# Refining a Nanobody Against an FCD Domain Protein

The target is an FCD domain protein from Paracoccus.

Target sequence, numbered from the first residue shown: MSPDPSRSTDPTALLDQFEALGEISALCATLAARRAPLAEMQALEDLVNRIEEADPHAFRQASLDLHDRICRLTKNAELGGLAAGLRTRLAPLWPVWPVGDDRRQRAMHEYRALAEAICDRDEDQAAIVMRGHLRALSREVLFTAGVCPTDLV

Starting nanobody, numbered the same way: QVQLQESGGGSVQAGGSLKLSCAASGRDLYVPRMGWFRQAPGQDREFVATISRLGSTDYADSVKGRFTISRDNAKNTGYLQMNSLKPEDTAVYYCAAKIITEEDELEYKWYWGQGTQVTVSS

Here is the predicted structure of the unmutated complex.
Amino acid sequence: MSPDPSRSTDPTALLDQFEALGEISALCATLAARRAPLAEMQALEDLVNRIEEADPHAFRQASLDLHDRICRLTKNAELGGLAAGLRTRLAPLWPVWPVGDDRRQRAMHEYRALAEAICDRDEDQAAIVMRGHLRALSREVLFTAGVCPTDLV
Amino acid sequence: QVQLQESGGGSVQAGGSLKLSCAASGRDLYVPRMGWFRQAPGQDREFVATISRLGSTDYADSVKGRFTISRDNAKNTGYLQMNSLKPEDTAVYYCAAKIITEEDELEYKWYWGQGTQVTVSS
Repeated sequence: MSPDPSRSTDPTALLDQFEALGEISALCATLAARRAPLAEMQALEDLVNRIEEADPHAFRQASLDLHDRICRLTKNAELGGLAAGLRTRLAPLWPVWPVGDDRRQRAMHEYRALAEAICDRDEDQAAIVMRGHLRALSREVLFTAGVCPTDLV
Repeated sequence: QVQLQESGGGSVQAGGSLKLSCAASGRDLYVPRMGWFRQAPGQDREFVATISRLGSTDYADSVKGRFTISRDNAKNTGYLQMNSLKPEDTAVYYCAAKIITEEDELEYKWYWGQGTQVTVSS
């Protein structure tokens, strides 16, 4: 029996996936701030500096690479693997923004703040920034994908 | 051992300028954040400015637009350019730095300078 094609883009599944990614990635950011060695902090600094001037596709890829790096910095393969699995499924929906786009500039500020929190070893701030970033990203992605908030008051 | 060397204090007339420096020295230092606090006679120490290694800055409202914090990451040195100084800026200015050493890279400590006097005459 063939699955219903519309179920592969189920809005509830997308909402659940982004919510899970947001919470798991916030925990990953917390552990990265706690556990990142100095060499990896310098590498994180370098990555964030390179992202700012990237062309749109390189920016998207560097954004995904930043999340992958944070997952590895948790030193917890199970937690990192859960976040990476969700991100791999959602990567095709990860936006590509032109240079100068307001949404790109907000994301860039969030990536800089995230790297700063990790380098400061500020666990709470790392989690707050990551969760906020992914909530903002998910709202944009779900809106673009046609997820209608028909359940609004 | 980790030390903070401060310089640049002194006396100026209102409207004048001073530049404070703070250099962190020691073996194999990573300095994710530097900043200044100040303490006027009979008052609590108050935040002035901070700068991250990635360049993000924050300022107390009382100094915004007049003070500029910067840093040289290669020298582990922070700078506070103070312009349009007012008598109420008179205080002892303390450099603060968050420092991680290679010997204990999963821990950090805050270090404070000895303080430098800034006096602004009307």

Every structure and every effect on binding described here is computed: a reasonable guess from a structure prediction model, not a measurement.

## 1. Tyrosine 30 to phenylalanine, with leucine 106 to tyrosine

Per the model, tyrosine 30 to phenylalanine together with leucine 106 to tyrosine probably leaves recognition of the target about as it was in the starting design, which remains the parent. Residue 30 is in the nanobody's first CDR loop. Its tyrosine lies against Leu38, Met41, Gln42 and Cys119 of the target, and phenylalanine keeps all of these neighbors while also reaching Glu45. Residue 106 is in the third CDR loop, where leucine touches the target's Arg35. Tyrosine there adds contact with Pro37 and a hydrogen bond to Lys75. These modelled gains do not translate into a better ranking, and the contacts do not say why.

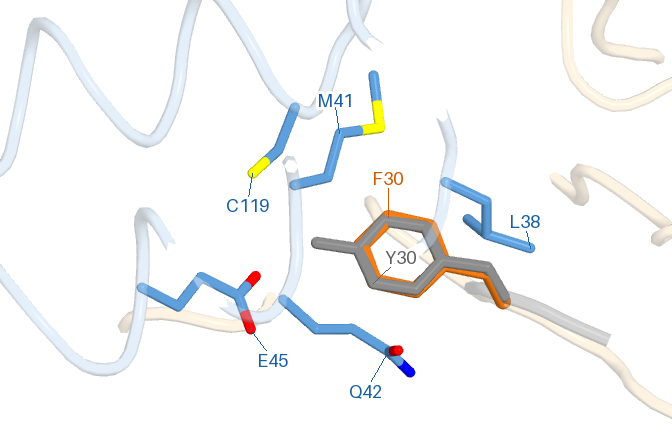
Tyrosine 30 to phenylalanine in the nanobody, old side chain gray and new one orange, beside Leu38, Met41, Gln42, Glu45 and Cys119 of the target in blue. These views use one predicted model apiece and draw its polar contacts as dashes; the description keeps to bonds found in a majority of the models.

## 2. Leucine 106 to tyrosine

If leucine 106 to tyrosine is introduced into the binder on its own, binding to the target is predicted to improve. This substitution is carried forward, so the parent now has Tyr106. The leucine rests on the target's Arg35 alone; the tyrosine covers Arg35 and Pro37 together. A likely reason is size, since the larger aromatic side chain can cover more of this surface than leucine can. Because nothing else changes, the predicted gain belongs to this substitution. The hydrogen bond to Lys75 seen in the previous variant is absent here, so the gain does not appear to depend on it.

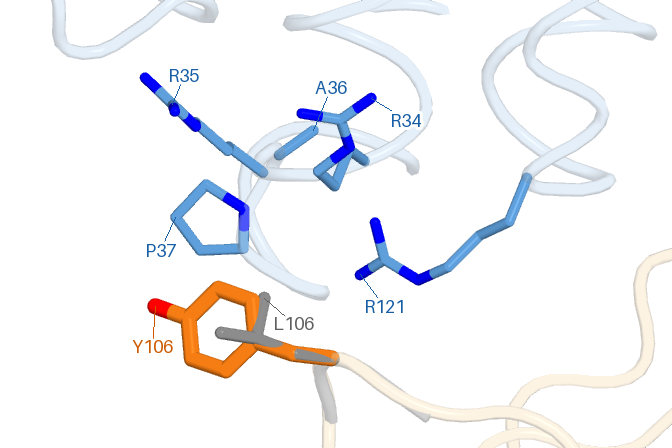
Leucine 106 to tyrosine in the nanobody, shown with the target's Arg34, Arg35, Ala36, Pro37 and Arg121.

## 3. Tyrosine 106 to alanine, with tyrosine 108 to glutamine

The variant with tyrosine 106 to alanine and tyrosine 108 to glutamine shows reduced predicted binding to the target, so the parent stays as it was. Both residues are in the third CDR loop. In the parent, Tyr106 covers the target's Arg35 and Pro37, while Tyr108 lies against Arg121. Alanine 106 loses both of its neighbors and comes only marginally near Arg121. Glutamine 108 keeps just a slight contact with Arg121 and Asp120. The loss probably reflects two aromatic side chains giving way to smaller, non-aromatic ones, but the pair does not show which replacement costs more.

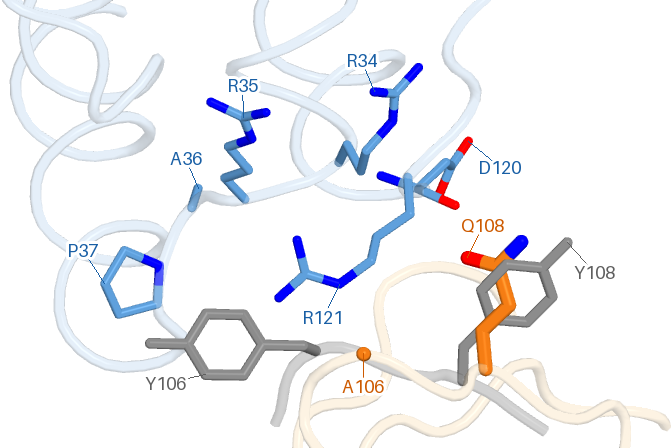
Tyrosine 106 to alanine and tyrosine 108 to glutamine in the nanobody, with the target's Arg34, Arg35, Ala36, Pro37, Asp120 and Arg121.

## 4. Leucine 54 to isoleucine, with tyrosine 106 to phenylalanine

Model output for leucine 54 to isoleucine with tyrosine 106 to phenylalanine: impaired binding to the target, and the parent is kept. Leu54 is in the second CDR loop, against Glu45, Arg112, Ala115 and Glu116 of the target. Isoleucine holds most of that surface but loses Arg112. At position 106, phenylalanine still touches Arg35 but no longer Pro37. Phenylalanine retains the aromatic ring, so a ring alone may not be enough at 106, and the missing hydroxyl could matter. The altered shape at position 54 could equally be responsible, because the two substitutions were not separated.

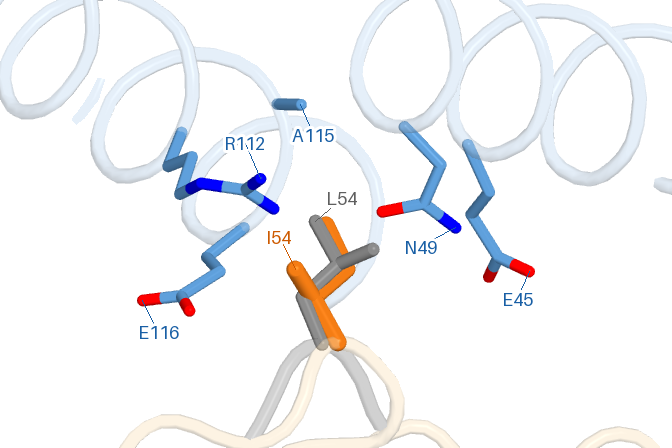
Leucine 54 to isoleucine in the nanobody, with the target's Glu45, Asn49, Arg112, Ala115 and Glu116.

## 5. Serine 52 to asparagine, with tyrosine 106 to asparagine

Entry for serine 52 to asparagine with tyrosine 106 to asparagine. Predicted outcome: a large loss of affinity, with the parent unchanged. Ser52, in the second CDR loop, sits against the target's Glu116 and forms a hydrogen bond with it, while Tyr106 covers Arg35 and Pro37. For this variant the model does not settle on a reliable placement, so there are no new contacts to interpret. One plausible contribution is the exchange of a large aromatic side chain at 106 for a small polar one. The effect of asparagine at 52 cannot be told apart from it.

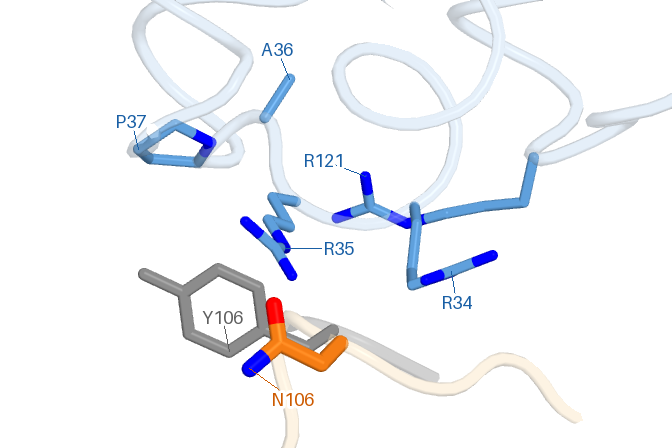
Tyrosine 106 to asparagine in the nanobody, near the target's Arg34, Arg35, Ala36, Pro37 and Arg121.

## 6. Tyrosine 30 to methionine, with serine 52 to lysine

When you put tyrosine 30 to methionine and serine 52 to lysine into the binder, predicted affinity for the target holds roughly level, and the parent stays. In this parent, Tyr30 touches Leu38, Met41, Gln42, Glu45 and Cys119 and also hydrogen-bonds to Glu45. Methionine keeps only Leu38, Met41 and Gln42. Lysine 52 still lies against Glu116 but gives up serine's hydrogen bond. Elsewhere, Tyr108 loses Arg121, while Pro32 gains Cys119 and the backbones of Leu54 and Gly55 gain hydrogen bonds to Glu116. Those gains may offset the losses, which would fit the level result.

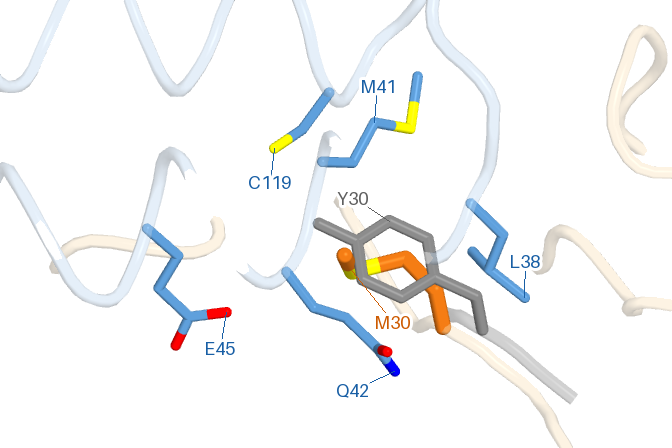
Tyrosine 30 to methionine in the nanobody, with the target's Leu38, Met41, Gln42, Glu45 and Cys119.

## 7. Tyrosine 30 to phenylalanine, with serine 52 to glycine

Per the model, tyrosine 30 to phenylalanine with serine 52 to glycine probably enhances recognition of the target. Both substitutions are carried forward, and the parent now has Phe30, Gly52 and Tyr106. Phenylalanine keeps the contacts with Leu38, Met41, Gln42 and Cys119 but gives up Glu45, including the hydrogen bond. Glycine 52 retains only a faint contact with Glu116. In exchange, Arg33 gains a salt bridge with Glu116, the backbone of Arg53 a hydrogen bond to the same residue, and Pro32 a contact with Cys119, though Ile100 loses Arg121. The new interactions around Glu116 may outweigh what serine provided. The pair shares the credit.

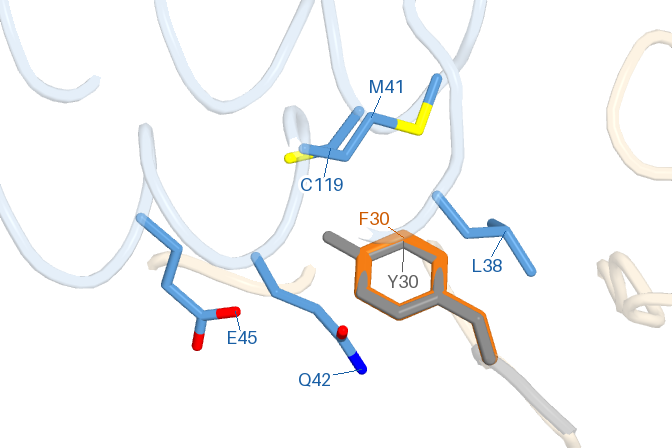
Tyrosine 30 to phenylalanine in the nanobody, in the parent that has Tyr106, with the target's Leu38, Met41, Gln42, Glu45 and Cys119.

## 8. Glutamate 102 to alanine

If glutamate 102 to alanine is introduced into the binder, binding to the target is predicted to stay about the same, and the parent is retained. Glu102 is in the third CDR loop and only grazes the target's Leu38. Alanine grazes it just as lightly. The side chain loses its charge and most of its length, yet little changes at the interface, probably because the glutamate was contributing little there.

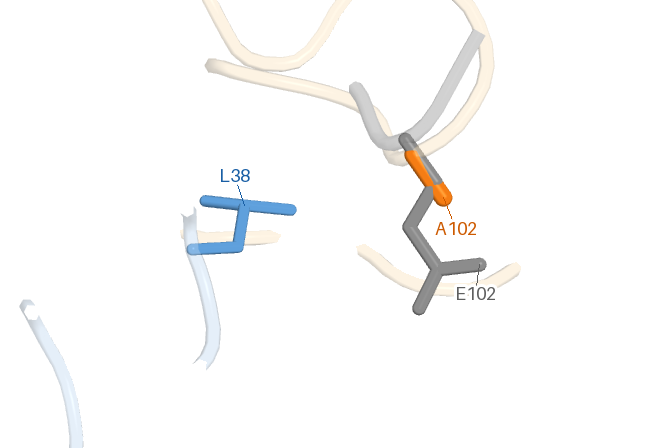
Glutamate 102 to alanine in the nanobody, with the target's Leu38.

## 9. Leucine 54 to alanine, with isoleucine 100 to threonine

The variant with leucine 54 to alanine and isoleucine 100 to threonine shows strongly reduced predicted binding to the target, and the parent stays in place. Alanine 54 keeps its backbone hydrogen bond to Glu116 and touches Arg112, but loses Glu45 and Ala115. In the third CDR loop, Ile100 covers the target's Leu38 and Met41; threonine barely reaches Leu38 and misses Met41. Tyr106 and Tyr108 pick up hydrogen bonds to the target's backbone, at Arg35 and Cys119, without rescuing the prediction. The likely cause is lost hydrophobic surface, though how much each position contributes is unresolved.

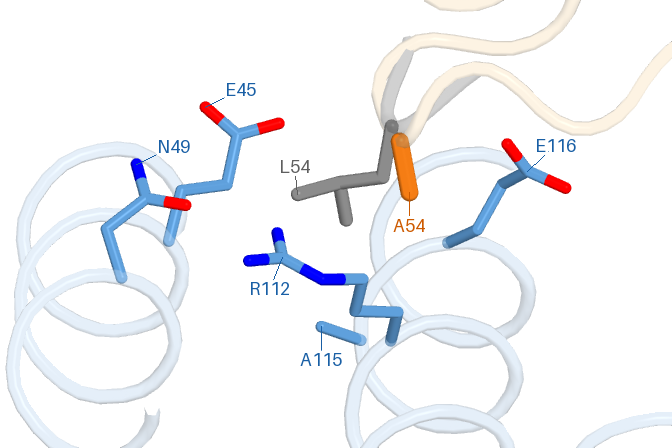
Leucine 54 to alanine in the nanobody, with the target's Glu45, Asn49, Arg112, Ala115 and Glu116.

## 10. Isoleucine 100 to arginine, with tyrosine 108 to phenylalanine

Model output for isoleucine 100 to arginine with tyrosine 108 to phenylalanine: severely impaired binding to the target, so the parent is unchanged. Arginine 100 still touches Leu38 but loses Met41. Phenylalanine 108 stays against Arg121, as tyrosine did. Nearby, Glu105 loses its contact with Leu38 and its side-chain hydrogen bond to that residue's backbone, and Arg53 loses its backbone hydrogen bond to Glu116. Tyr106 gains interactions with Arg121, evidently not enough to compensate. A charged side chain probably suits the hydrophobic Leu38 and Met41 poorly, but phenylalanine 108 may also play a part.

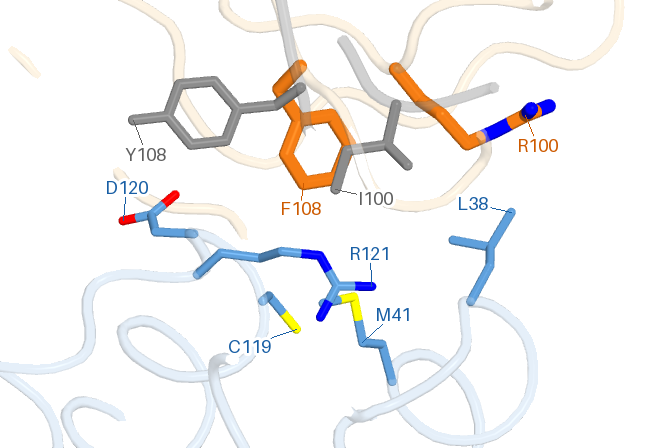
Isoleucine 100 to arginine and tyrosine 108 to phenylalanine in the nanobody, with the target's Leu38, Met41, Cys119, Asp120 and Arg121.

## 11. Proline 32 to tryptophan, with glutamate 105 to arginine

Entry for proline 32 to tryptophan with glutamate 105 to arginine. Predicted outcome: a large loss of affinity, and the parent is kept. Pro32, in the first CDR loop, lies against the target's Cys119 and Asp120. Glu105, in the third, touches Pro37 and Leu38, hydrogen-bonds through its side chain to the backbone of Leu38, and does so through its own backbone to Arg121. The model finds no dependable placement for the variant, so no new contacts can be read. Tryptophan's bulk and the reversed charge at 105 are both plausible causes, and this pair cannot separate them.

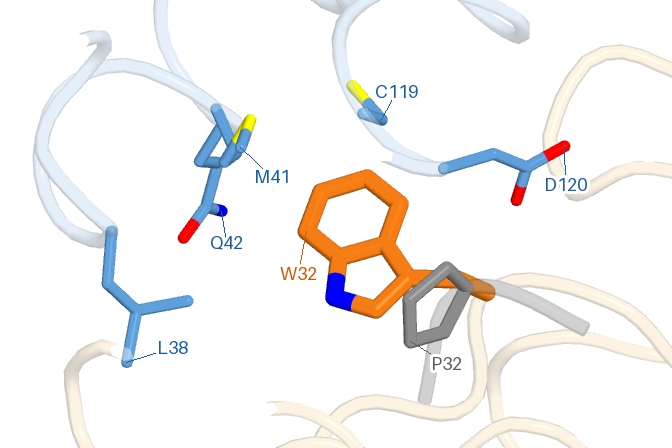
Proline 32 to tryptophan in the nanobody, with the target's Leu38, Met41, Gln42, Cys119 and Asp120.

## 12. Threonine 101 to serine

When you put threonine 101 to serine into the binder, predicted affinity for the target holds about level, and the parent remains. Residue 101 is in the third CDR loop, beside the important Ile100, but neither threonine nor serine makes a lasting contact with the target. Serine is also a close relative of threonine, small and polar with a hydroxyl group. A mild change at a position away from the target would be expected to matter little.

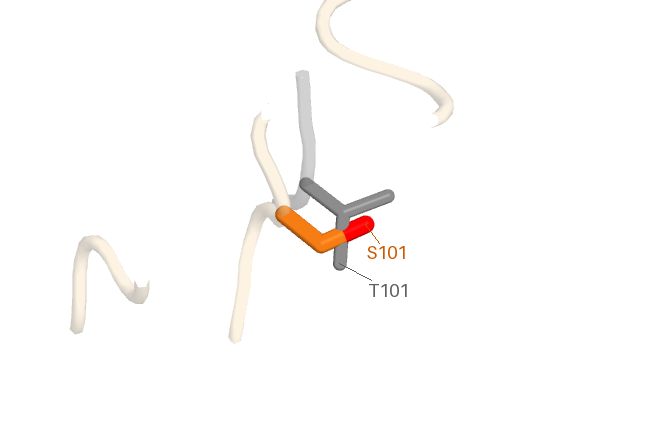
Threonine 101 to serine in the nanobody, with no target residue close enough to be drawn.

## 13. Glutamate 107 to asparagine, with tyrosine 108 to valine

Per the model, glutamate 107 to asparagine with tyrosine 108 to valine probably enhances recognition of the target. Both are carried forward, so the parent now has Phe30, Gly52, Tyr106, Asn107 and Val108. Residue 107 has no lasting contact with the target before or after. Valine 108 still lies against Arg121, as tyrosine did. Elsewhere, the Arg33 salt bridge and the Arg53 backbone hydrogen bond, both to Glu116, disappear, as does Leu54's contact with Ala115. The contacts therefore do not explain the predicted gain, and it cannot be assigned to either substitution.

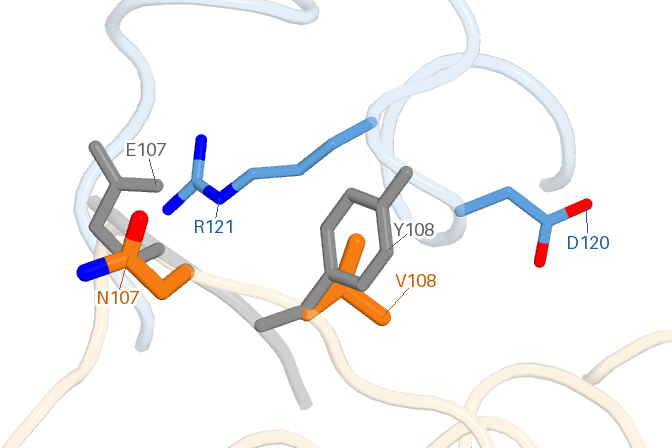
Glutamate 107 to asparagine and tyrosine 108 to valine in the nanobody, with the target's Asp120 and Arg121.

## 14. Threonine 101 to aspartate, with glutamate 102 to alanine

If threonine 101 to aspartate and glutamate 102 to alanine are introduced into the binder, binding to the target is predicted to stay about the same, leaving the parent as it is. Aspartate 101, like threonine, has no lasting contact with the target, and alanine 102 only skims Leu38. Around them, Leu54 gains Ala115, while Tyr106 trades Pro37 for a hydrogen bond to the backbone of Arg35. Even adding a negative charge at 101 is tolerated in this pairing, probably because the side chain does not engage the target.

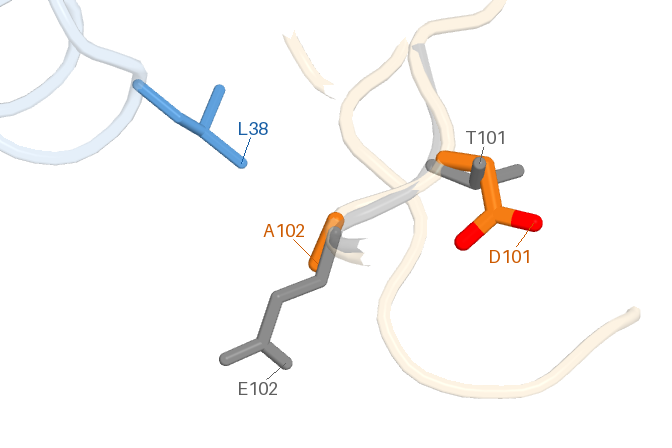
Threonine 101 to aspartate and glutamate 102 to alanine in the nanobody, with the target's Leu38.

## 15. Leucine 54 to isoleucine, with tyrosine 106 to arginine

The variant with leucine 54 to isoleucine and tyrosine 106 to arginine shows strongly reduced predicted binding to the target, and the parent stands. Isoleucine 54 keeps Glu45, Arg112, Glu116 and its backbone hydrogen bond, exchanging Val48 for Ala115. Arginine 106 loses both Arg35 and Pro37 and settles on nothing else. New polar interactions appear elsewhere, including the Arg33 salt bridge with Glu116, but do not compensate. A positive charge is probably unwelcome beside the target's Arg35, although isoleucine 54 may contribute to the loss.

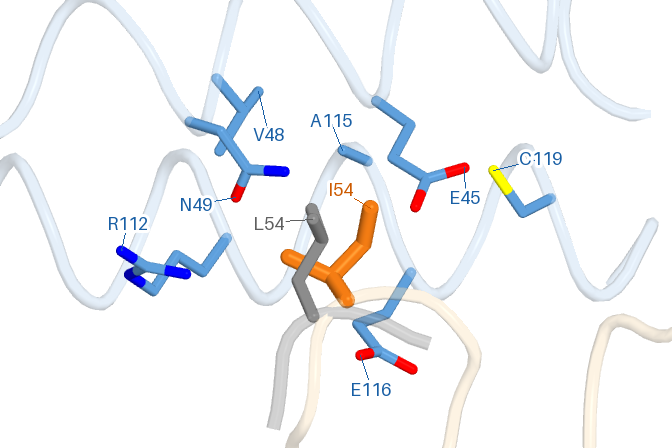
Leucine 54 to isoleucine in the nanobody, with the target's Glu45, Val48, Asn49, Arg112, Ala115, Glu116 and Cys119.

## The best design

The best design overall is the parent reached with glutamate 107 to asparagine and tyrosine 108 to valine. It combines Phe30, Gly52, Tyr106, Asn107 and Val108, and is predicted to bind far better than the starting nanobody.

Final nanobody: QVQLQESGGGSVQAGGSLKLSCAASGRDLFVPRMGWFRQAPGQDREFVATIGRLGSTDYADSVKGRFTISRDNAKNTGYLQMNSLKPEDTAVYYCAAKIITEEDEYNVKWYWGQGTQVTVSS

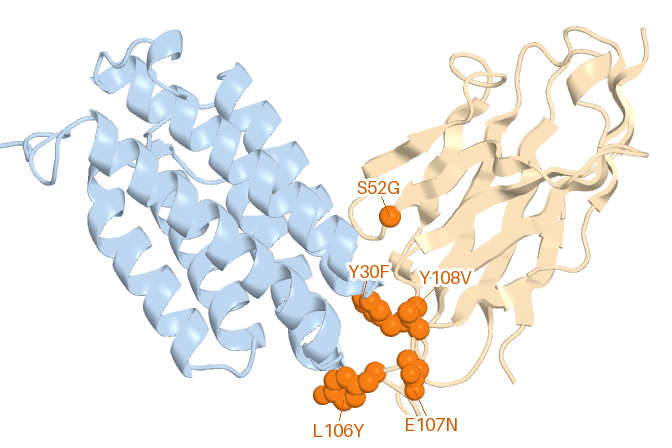
The whole complex, target pale blue and nanobody pale orange, with the side chains that differ from the starting design as orange spheres.

## What this target wants from a binder

The predictions favor a hydrophobic center framed by charged and polar contacts. At position 30, an aromatic side chain suits the surface formed by Leu38, Met41, Gln42 and Cys119; methionine held level, but only alongside another change. At 100, isoleucine covers Met41, and both threonine and arginine appeared in variants with large predicted losses. Leucine is the safest choice at 54, since isoleucine and alanine occurred only in losing pairs.

Position 106 gives the clearest lesson. Tyrosine beats leucine on its own, and alanine, phenylalanine, asparagine and arginine all accompanied losses, though always with a partner. Position 108 is less certain: valine was in a winning pair, glutamine and phenylalanine in losing ones. At 52, glycine was in a winning pair, lysine in a level one and asparagine in a badly losing one.

Around this center, the modelled salt bridges from Arg33 to Asp120 and Arg53 to Glu45 match positive binder side chains to negative target residues. Lys98 and Ser56 add hydrogen bonds to Asp120's backbone and to Glu116. None of these four was varied, so keeping them is a sensible default rather than a tested rule. Pro32 and Glu105 also merit caution, as changing both together was predicted to be very costly.

Positions 101 and 102 look tolerant and offer little leverage. What to avoid is arginine facing Leu38 and Met41 or beside Arg35, and small side chains where Tyr106 or Leu54 cover the target.